# Reading the interface of a minibinder, one mutant at a time

The target is hypoxanthine phosphoribosyltransferase from Nitrospirota.

Target sequence: MERIFGRPIVTQEQMRTRIRELGRQIASDYAGKDLVLVGVLKGAYAFYADLARAIRIPMRVEFIVVTSYGAGKKSSGKVKLVSDLTEPIAGKDVLLVEDIVDSGLTVQYLMKTLSRRKPRSLKVCTLLSKPDRRTVEVDLEYVGFKIPNKFVVGYGLDYRQEYRNLPYLAALDQGDEQEQESA

Starting binder sequence: MTDSERYDAAIEVTDEYAEKYGLSPKEGDELFIVLFNFLIEKMKSGEVANMDKEELKEFLRKRADEYLASR

Nothing here comes from an experiment: all structures and all effects on binding are computed predictions.

## 1. F36V

The substitution F36V, in the binder's second helix, reduces predicted binding. In the starting design, the phenylalanine ring rests against target L105 and Y109. With valine, the model finds no reliable placement for the binder, perhaps because the short side chain cannot span those residues. The starting design remains the baseline.

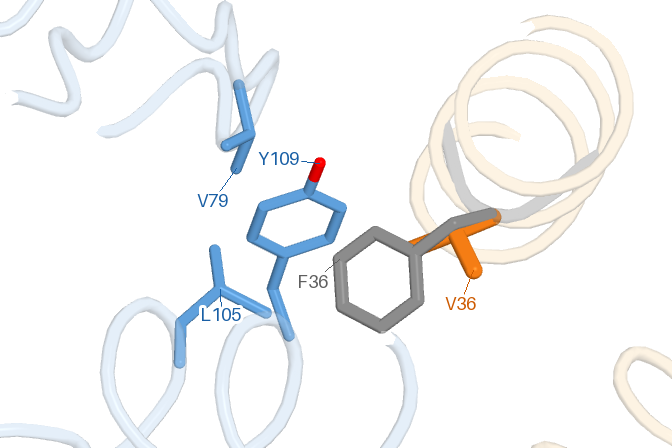
F36V laid onto the earlier design's pose, with the old side chain gray, the new one orange, and target V79, L105 and Y109 blue. Here and below, any dashes link polar atoms that lie close in one sampled model; the text goes by what most predictions agree on, which may be fewer bonds.

## 2. I40V+K44R

Predicted binding improves with I40V+K44R. Binder I40 touches target G77 and L105, while the smaller valine keeps only L105. At binder position 44, lysine skims target S75, S76 and G77, and arginine skims only S76. Binder F36 also gains contact with target Q108, so the helix may settle more favorably, though neither substitution can be credited alone. Both enter the baseline.

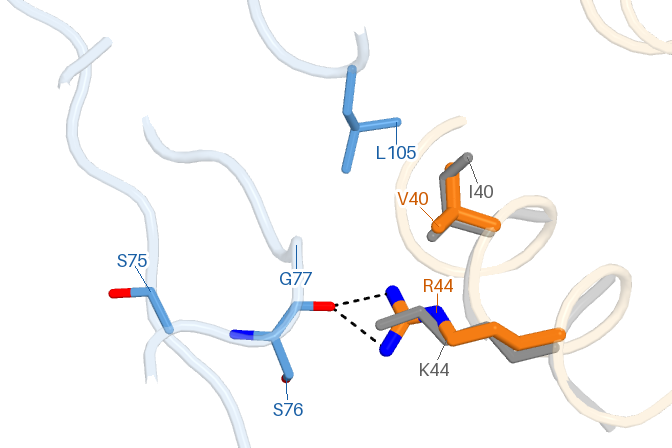
I40V+K44R with target S75, S76, G77 and L105.

## 3. F36I

F36I sharply reduces predicted binding. The baseline ring lies against L105, Q108 and Y109 on a target helix, whereas the mutant cannot be placed with confidence. Isoleucine is also hydrophobic, which suggests that the site needs the size or flat shape of the ring as well. F36 stays.

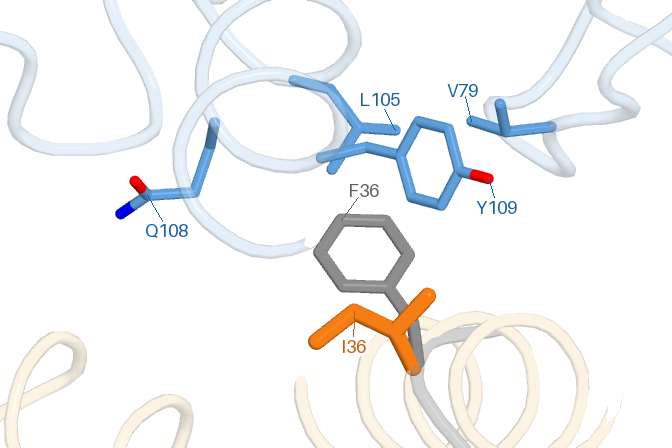
F36I overlaid on the earlier design's pose, beside target V79, L105, Q108 and Y109.

## 4. I33S

With I33S, predicted binding is improved. Isoleucine at this second-helix position sits against target V79, K80 and Y109. Serine gives up K80 and keeps Y109, and it forms a hydrogen bond to the backbone of V79. Satisfying a polar backbone group appears to be worth more here than hydrophobic bulk. S33 is carried forward.

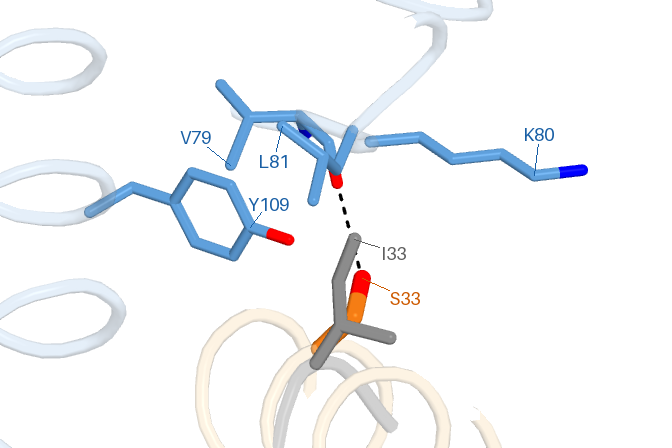
I33S with target V79, K80, L81 and Y109.

## 5. D29A

Predicted binding is greatly reduced by D29A. On the binder's second helix, D29 forms salt bridges with target R116 and R117, although it also lies near the negative charge of target D84. The alanine mutant has no dependable binding geometry, suggesting that attraction to the arginines outweighs that repulsion. The baseline keeps D29.

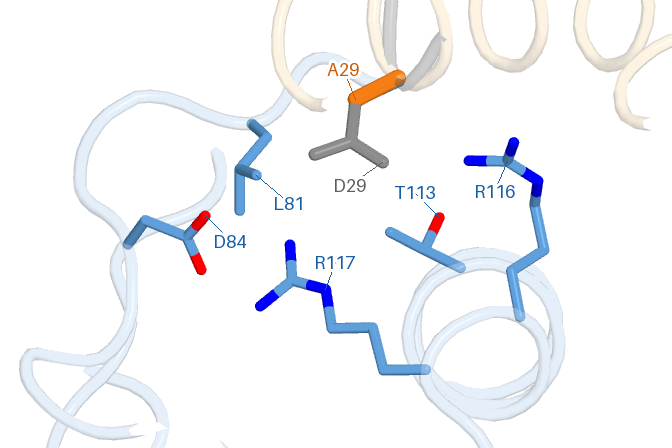
D29A laid onto the earlier design's pose, with target L81, D84, T113, R116 and R117.

## 6. R44Y

R44Y leaves predicted binding essentially unchanged. In the current baseline, binder R44 only grazes target L105, and tyrosine makes no consistent contact with the target. When such different side chains perform alike, the position probably contributes little to the interface. R44 is retained.

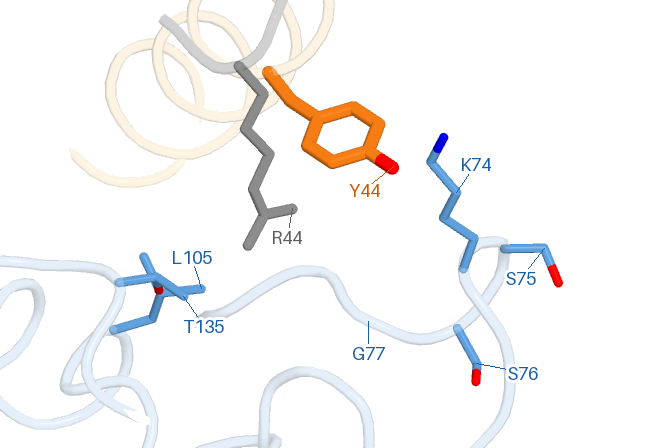
R44Y with target K74, S75, S76, G77, L105 and T135.

## 7. N37V

The N37V mutant shows reduced predicted binding. Binder N37, a helical turn beyond S33, touches target K78 and hydrogen-bonds to the backbone of target V79. Valine meets target Y69 and G77 instead. Its side chain cannot form a hydrogen bond, and the new contacts apparently fail to compensate, so N37 stays.

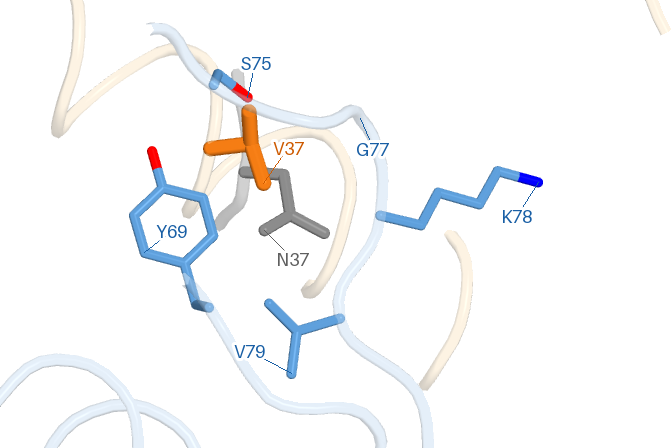
N37V with target Y69, S75, G77, K78 and V79.

## 8. F36E

F36E brings a large reduction in predicted binding. The ring's contacts with target L105, Q108 and Y109 give way to an uncertain placement of the binder. Glutamate lacks the broad nonpolar face, and burying its charge here would probably add a further cost. The mutant is set aside.

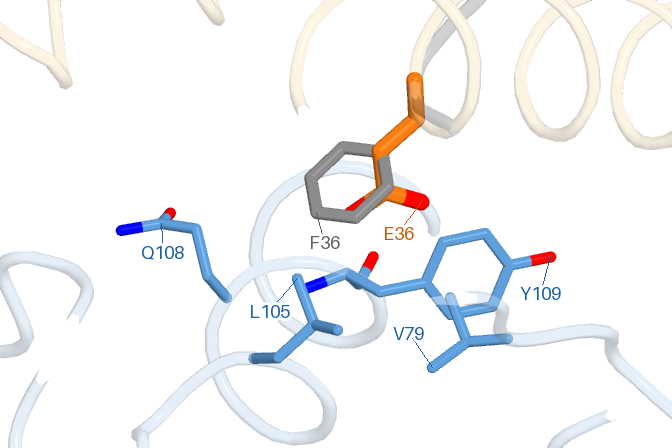
F36E superimposed on the earlier design's pose, near target V79, L105, Q108 and Y109.

## 9. Y7F

In the binder's first helix, Y7F improves predicted binding. Phenylalanine preserves the tyrosine's contacts with target Q108 and K112 and adds one with target V136. Binder S4 also gains a hydrogen bond to target K112. Removing the hydroxyl may let the ring fit more comfortably beside the nonpolar valine. F7 joins the baseline.

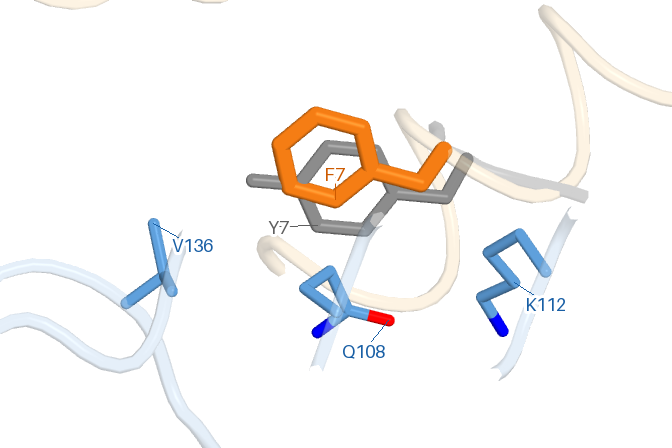
Y7F with target Q108, K112 and V136.

## 10. F36Q

Predicted binding is strongly reduced with F36Q. In this baseline, F36 nestles among target V79, L105, Q108 and Y109, while the mutant yields no trustworthy arrangement of the complex. Glutamine is neutral, so charge alone is unlikely to explain the glutamate result. Loss of the ring is the common factor, and F36 is kept.

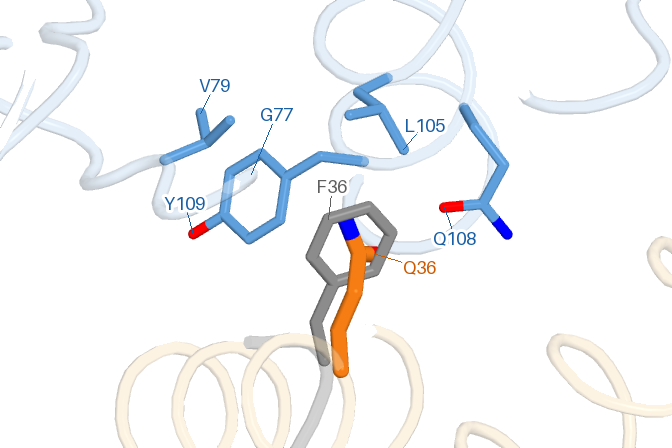
F36Q with target G77, V79, L105, Q108 and Y109.

## 11. G28Y

G28Y reduces predicted binding. Glycine at this second-helix position hardly reaches target R116, whereas tyrosine leans on it and forms a hydrogen bond. However, binder I11 loses its contact with R116, and binder D29 loses its salt bridges to target R116 and R117. The new interaction seems to displace more valuable ones, and G28 remains.

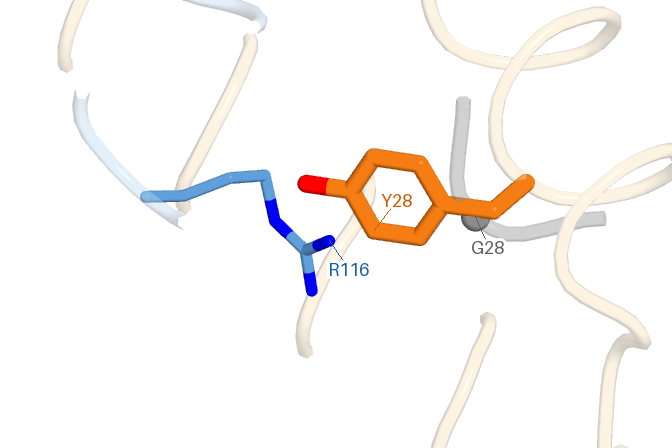
G28Y with target R116.

## 12. D15T

With D15T, predicted binding is reduced. From the binder's first helix, D15 forms a salt bridge with target R116, which the uncharged threonine only brushes. As with binder D29, the likely lesson is that this positive patch favors acidic partners. D15 stays in the baseline.

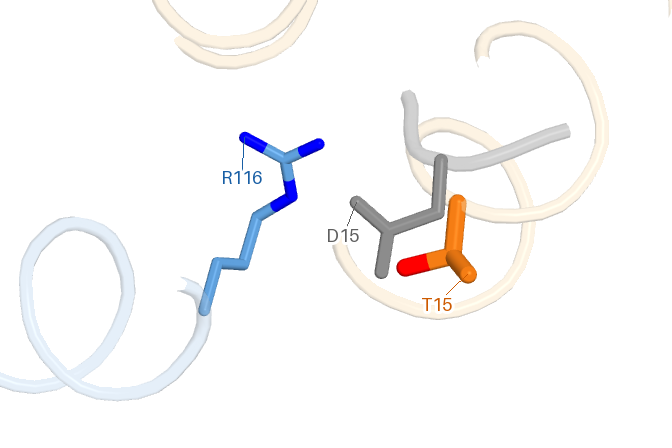
D15T with target R116.

## 13. A18E+S33V

Together, A18E+S33V reduce predicted binding. On the binder's first helix, glutamate turns alanine's marginal contact with target R116 into a salt bridge. Valine at position 33 touches target V79 and Y109 but lacks serine's hydrogen bond to the V79 backbone. That loss may outweigh the new bridge, but the two effects cannot be separated here. Neither substitution is carried forward.

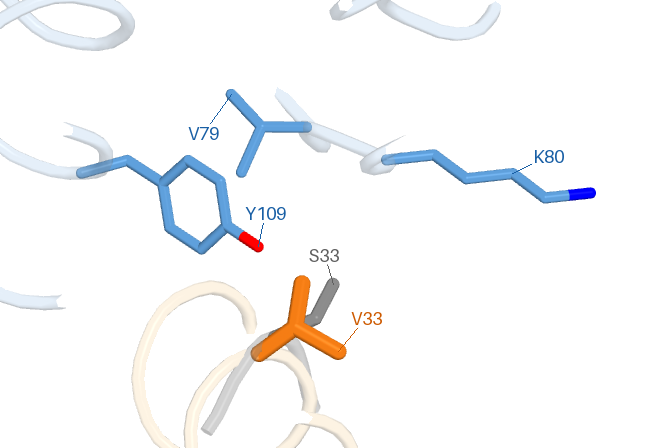
S33V with target V79, K80 and Y109.

## 14. S33I

Restoring the starting residue with S33I reduces predicted binding. Isoleucine again lies against target V79, K80 and Y109, and the hydrogen bond to the V79 backbone disappears. This mirrors mutant 4 and shows that the preference for serine persists with binder F7 in place. The baseline keeps S33.

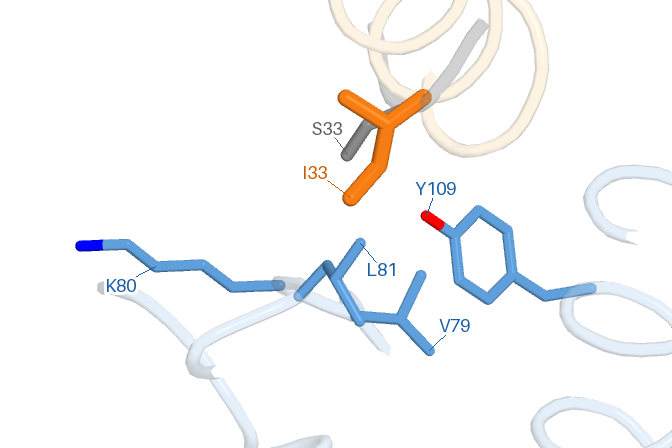
S33I with target V79, K80, L81 and Y109.

## 15. D3E+F36I

Predicted binding is much reduced for D3E+F36I. In the baseline, binder D3 touches target V136, and binder F36 contacts target V79, L105, Q108 and Y109. The mutant cannot be reliably positioned. F36I alone had a similar effect on an earlier baseline and could account for this result, which therefore says little about D3E. Both are dropped.

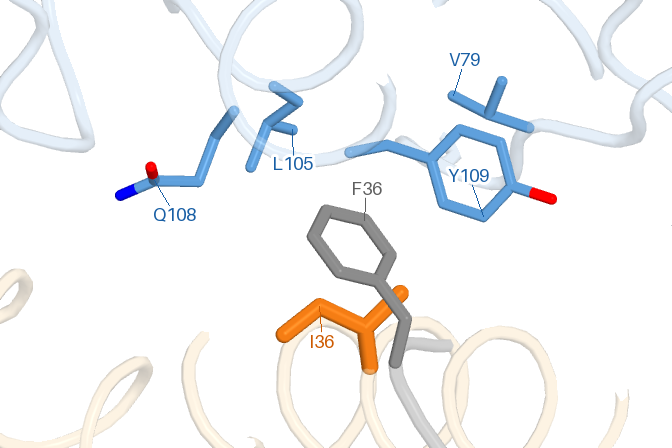
F36I with target V79, L105, Q108 and Y109.

## 16. S33N

After S33N, predicted binding is about unchanged. Like serine, asparagine hydrogen-bonds to the backbone of target V79 and touches target Y109. It also hydrogen-bonds to Y109, and the contacts do not explain why this brings no gain. The shared backbone bond plausibly sets both polar residues apart from isoleucine and valine. S33 remains.

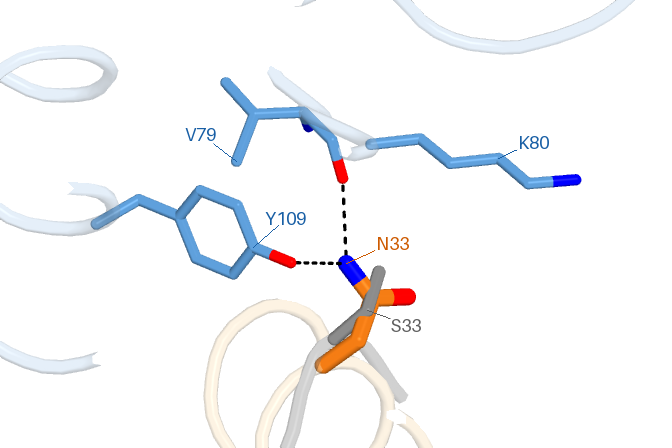
S33N with target V79, K80 and Y109.

## 17. F36V

On the current baseline, F36V reduces predicted binding severely. Without the ring that lies against target V79, L105, Q108 and Y109, the binder again has no convincing placement. The drop is larger than in mutant 1, so the substitutions adopted since then have not made phenylalanine dispensable. F36 is retained.

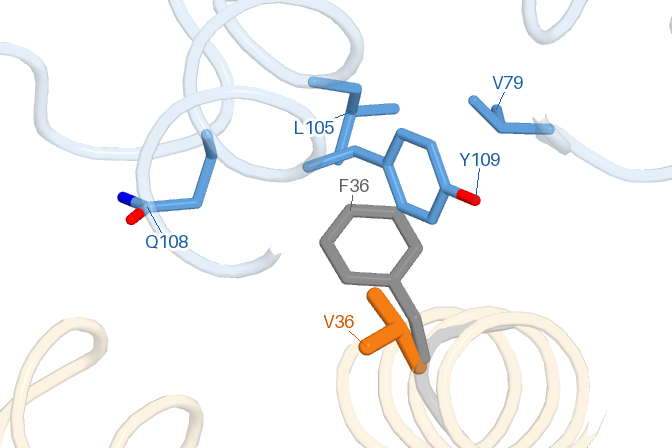
F36V laid onto the earlier design's pose, with target V79, L105, Q108 and Y109.

## 18. D3S

D3S improves predicted binding. Near the start of the binder's first helix, aspartate touches V136 in a target loop. Serine keeps that contact and forms hydrogen bonds with target E137, involving both backbone and side-chain atoms. The backbone of binder S4 now bonds to E137 too. A small, neutral hydroxyl side chain probably approaches this glutamate more easily than another negative charge can. S3 is adopted.

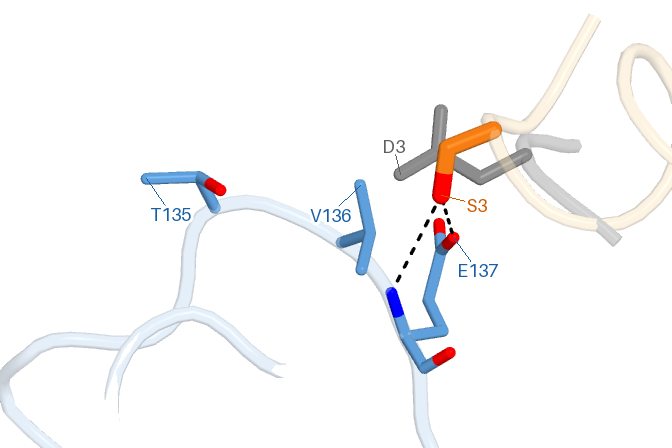
D3S with target T135, V136 and E137.

## What this target wants from a binder

The best design overall carries D3S+Y7F+I33S+I40V+K44R, and its predicted binding is greatly improved over the start.

Final binder sequence: MTSSERFDAAIEVTDEYAEKYGLSPKEGDELFSVLFNFLVEKMRSGEVANMDKEELKEFLRKRADEYLASR

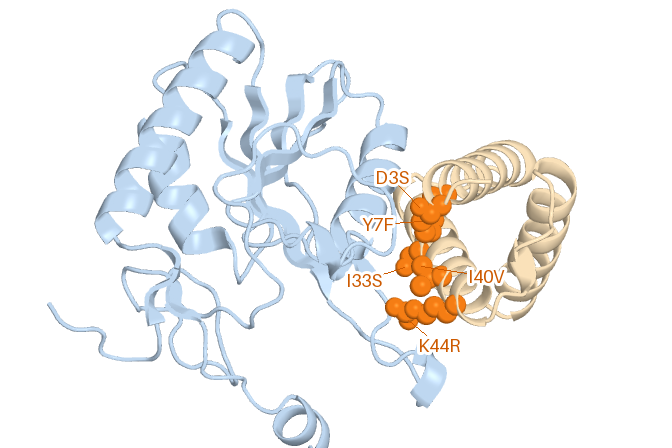
The final complex, with the target pale blue, the binder pale orange, and side chains that differ from the start as orange spheres.

The predictions favor phenylalanine at binder position 36, set against target V79, L105, Q108 and Y109. Valine, isoleucine, glutamate and glutamine all fall short there. Phenylalanine is also preferred to tyrosine at binder position 7, beside target V136. Binder I11 and F32 add further modelled packing along the target helix, though neither was varied, and binder V40 touches target L105.

The target's basic patch favors acidic partners: binder D15 for target R116, and binder D29 for target R116 and R117. Binder D8 pairs similarly with target K112, but its importance is untested.

Elsewhere, the predictions favor compact hydrogen-bonding side chains on the binder: serine or asparagine at 33 and asparagine at 37 for the backbone of target V79, and serine at 3 for target E137. Binder position 44 appears tolerant. To preserve predicted binding, avoid removing the binder's ring at 36, neutralizing 15 or 29, placing branched hydrophobic residues at 33 or 37, or adding a bulky residue at 28 that disturbs the contacts around target R116.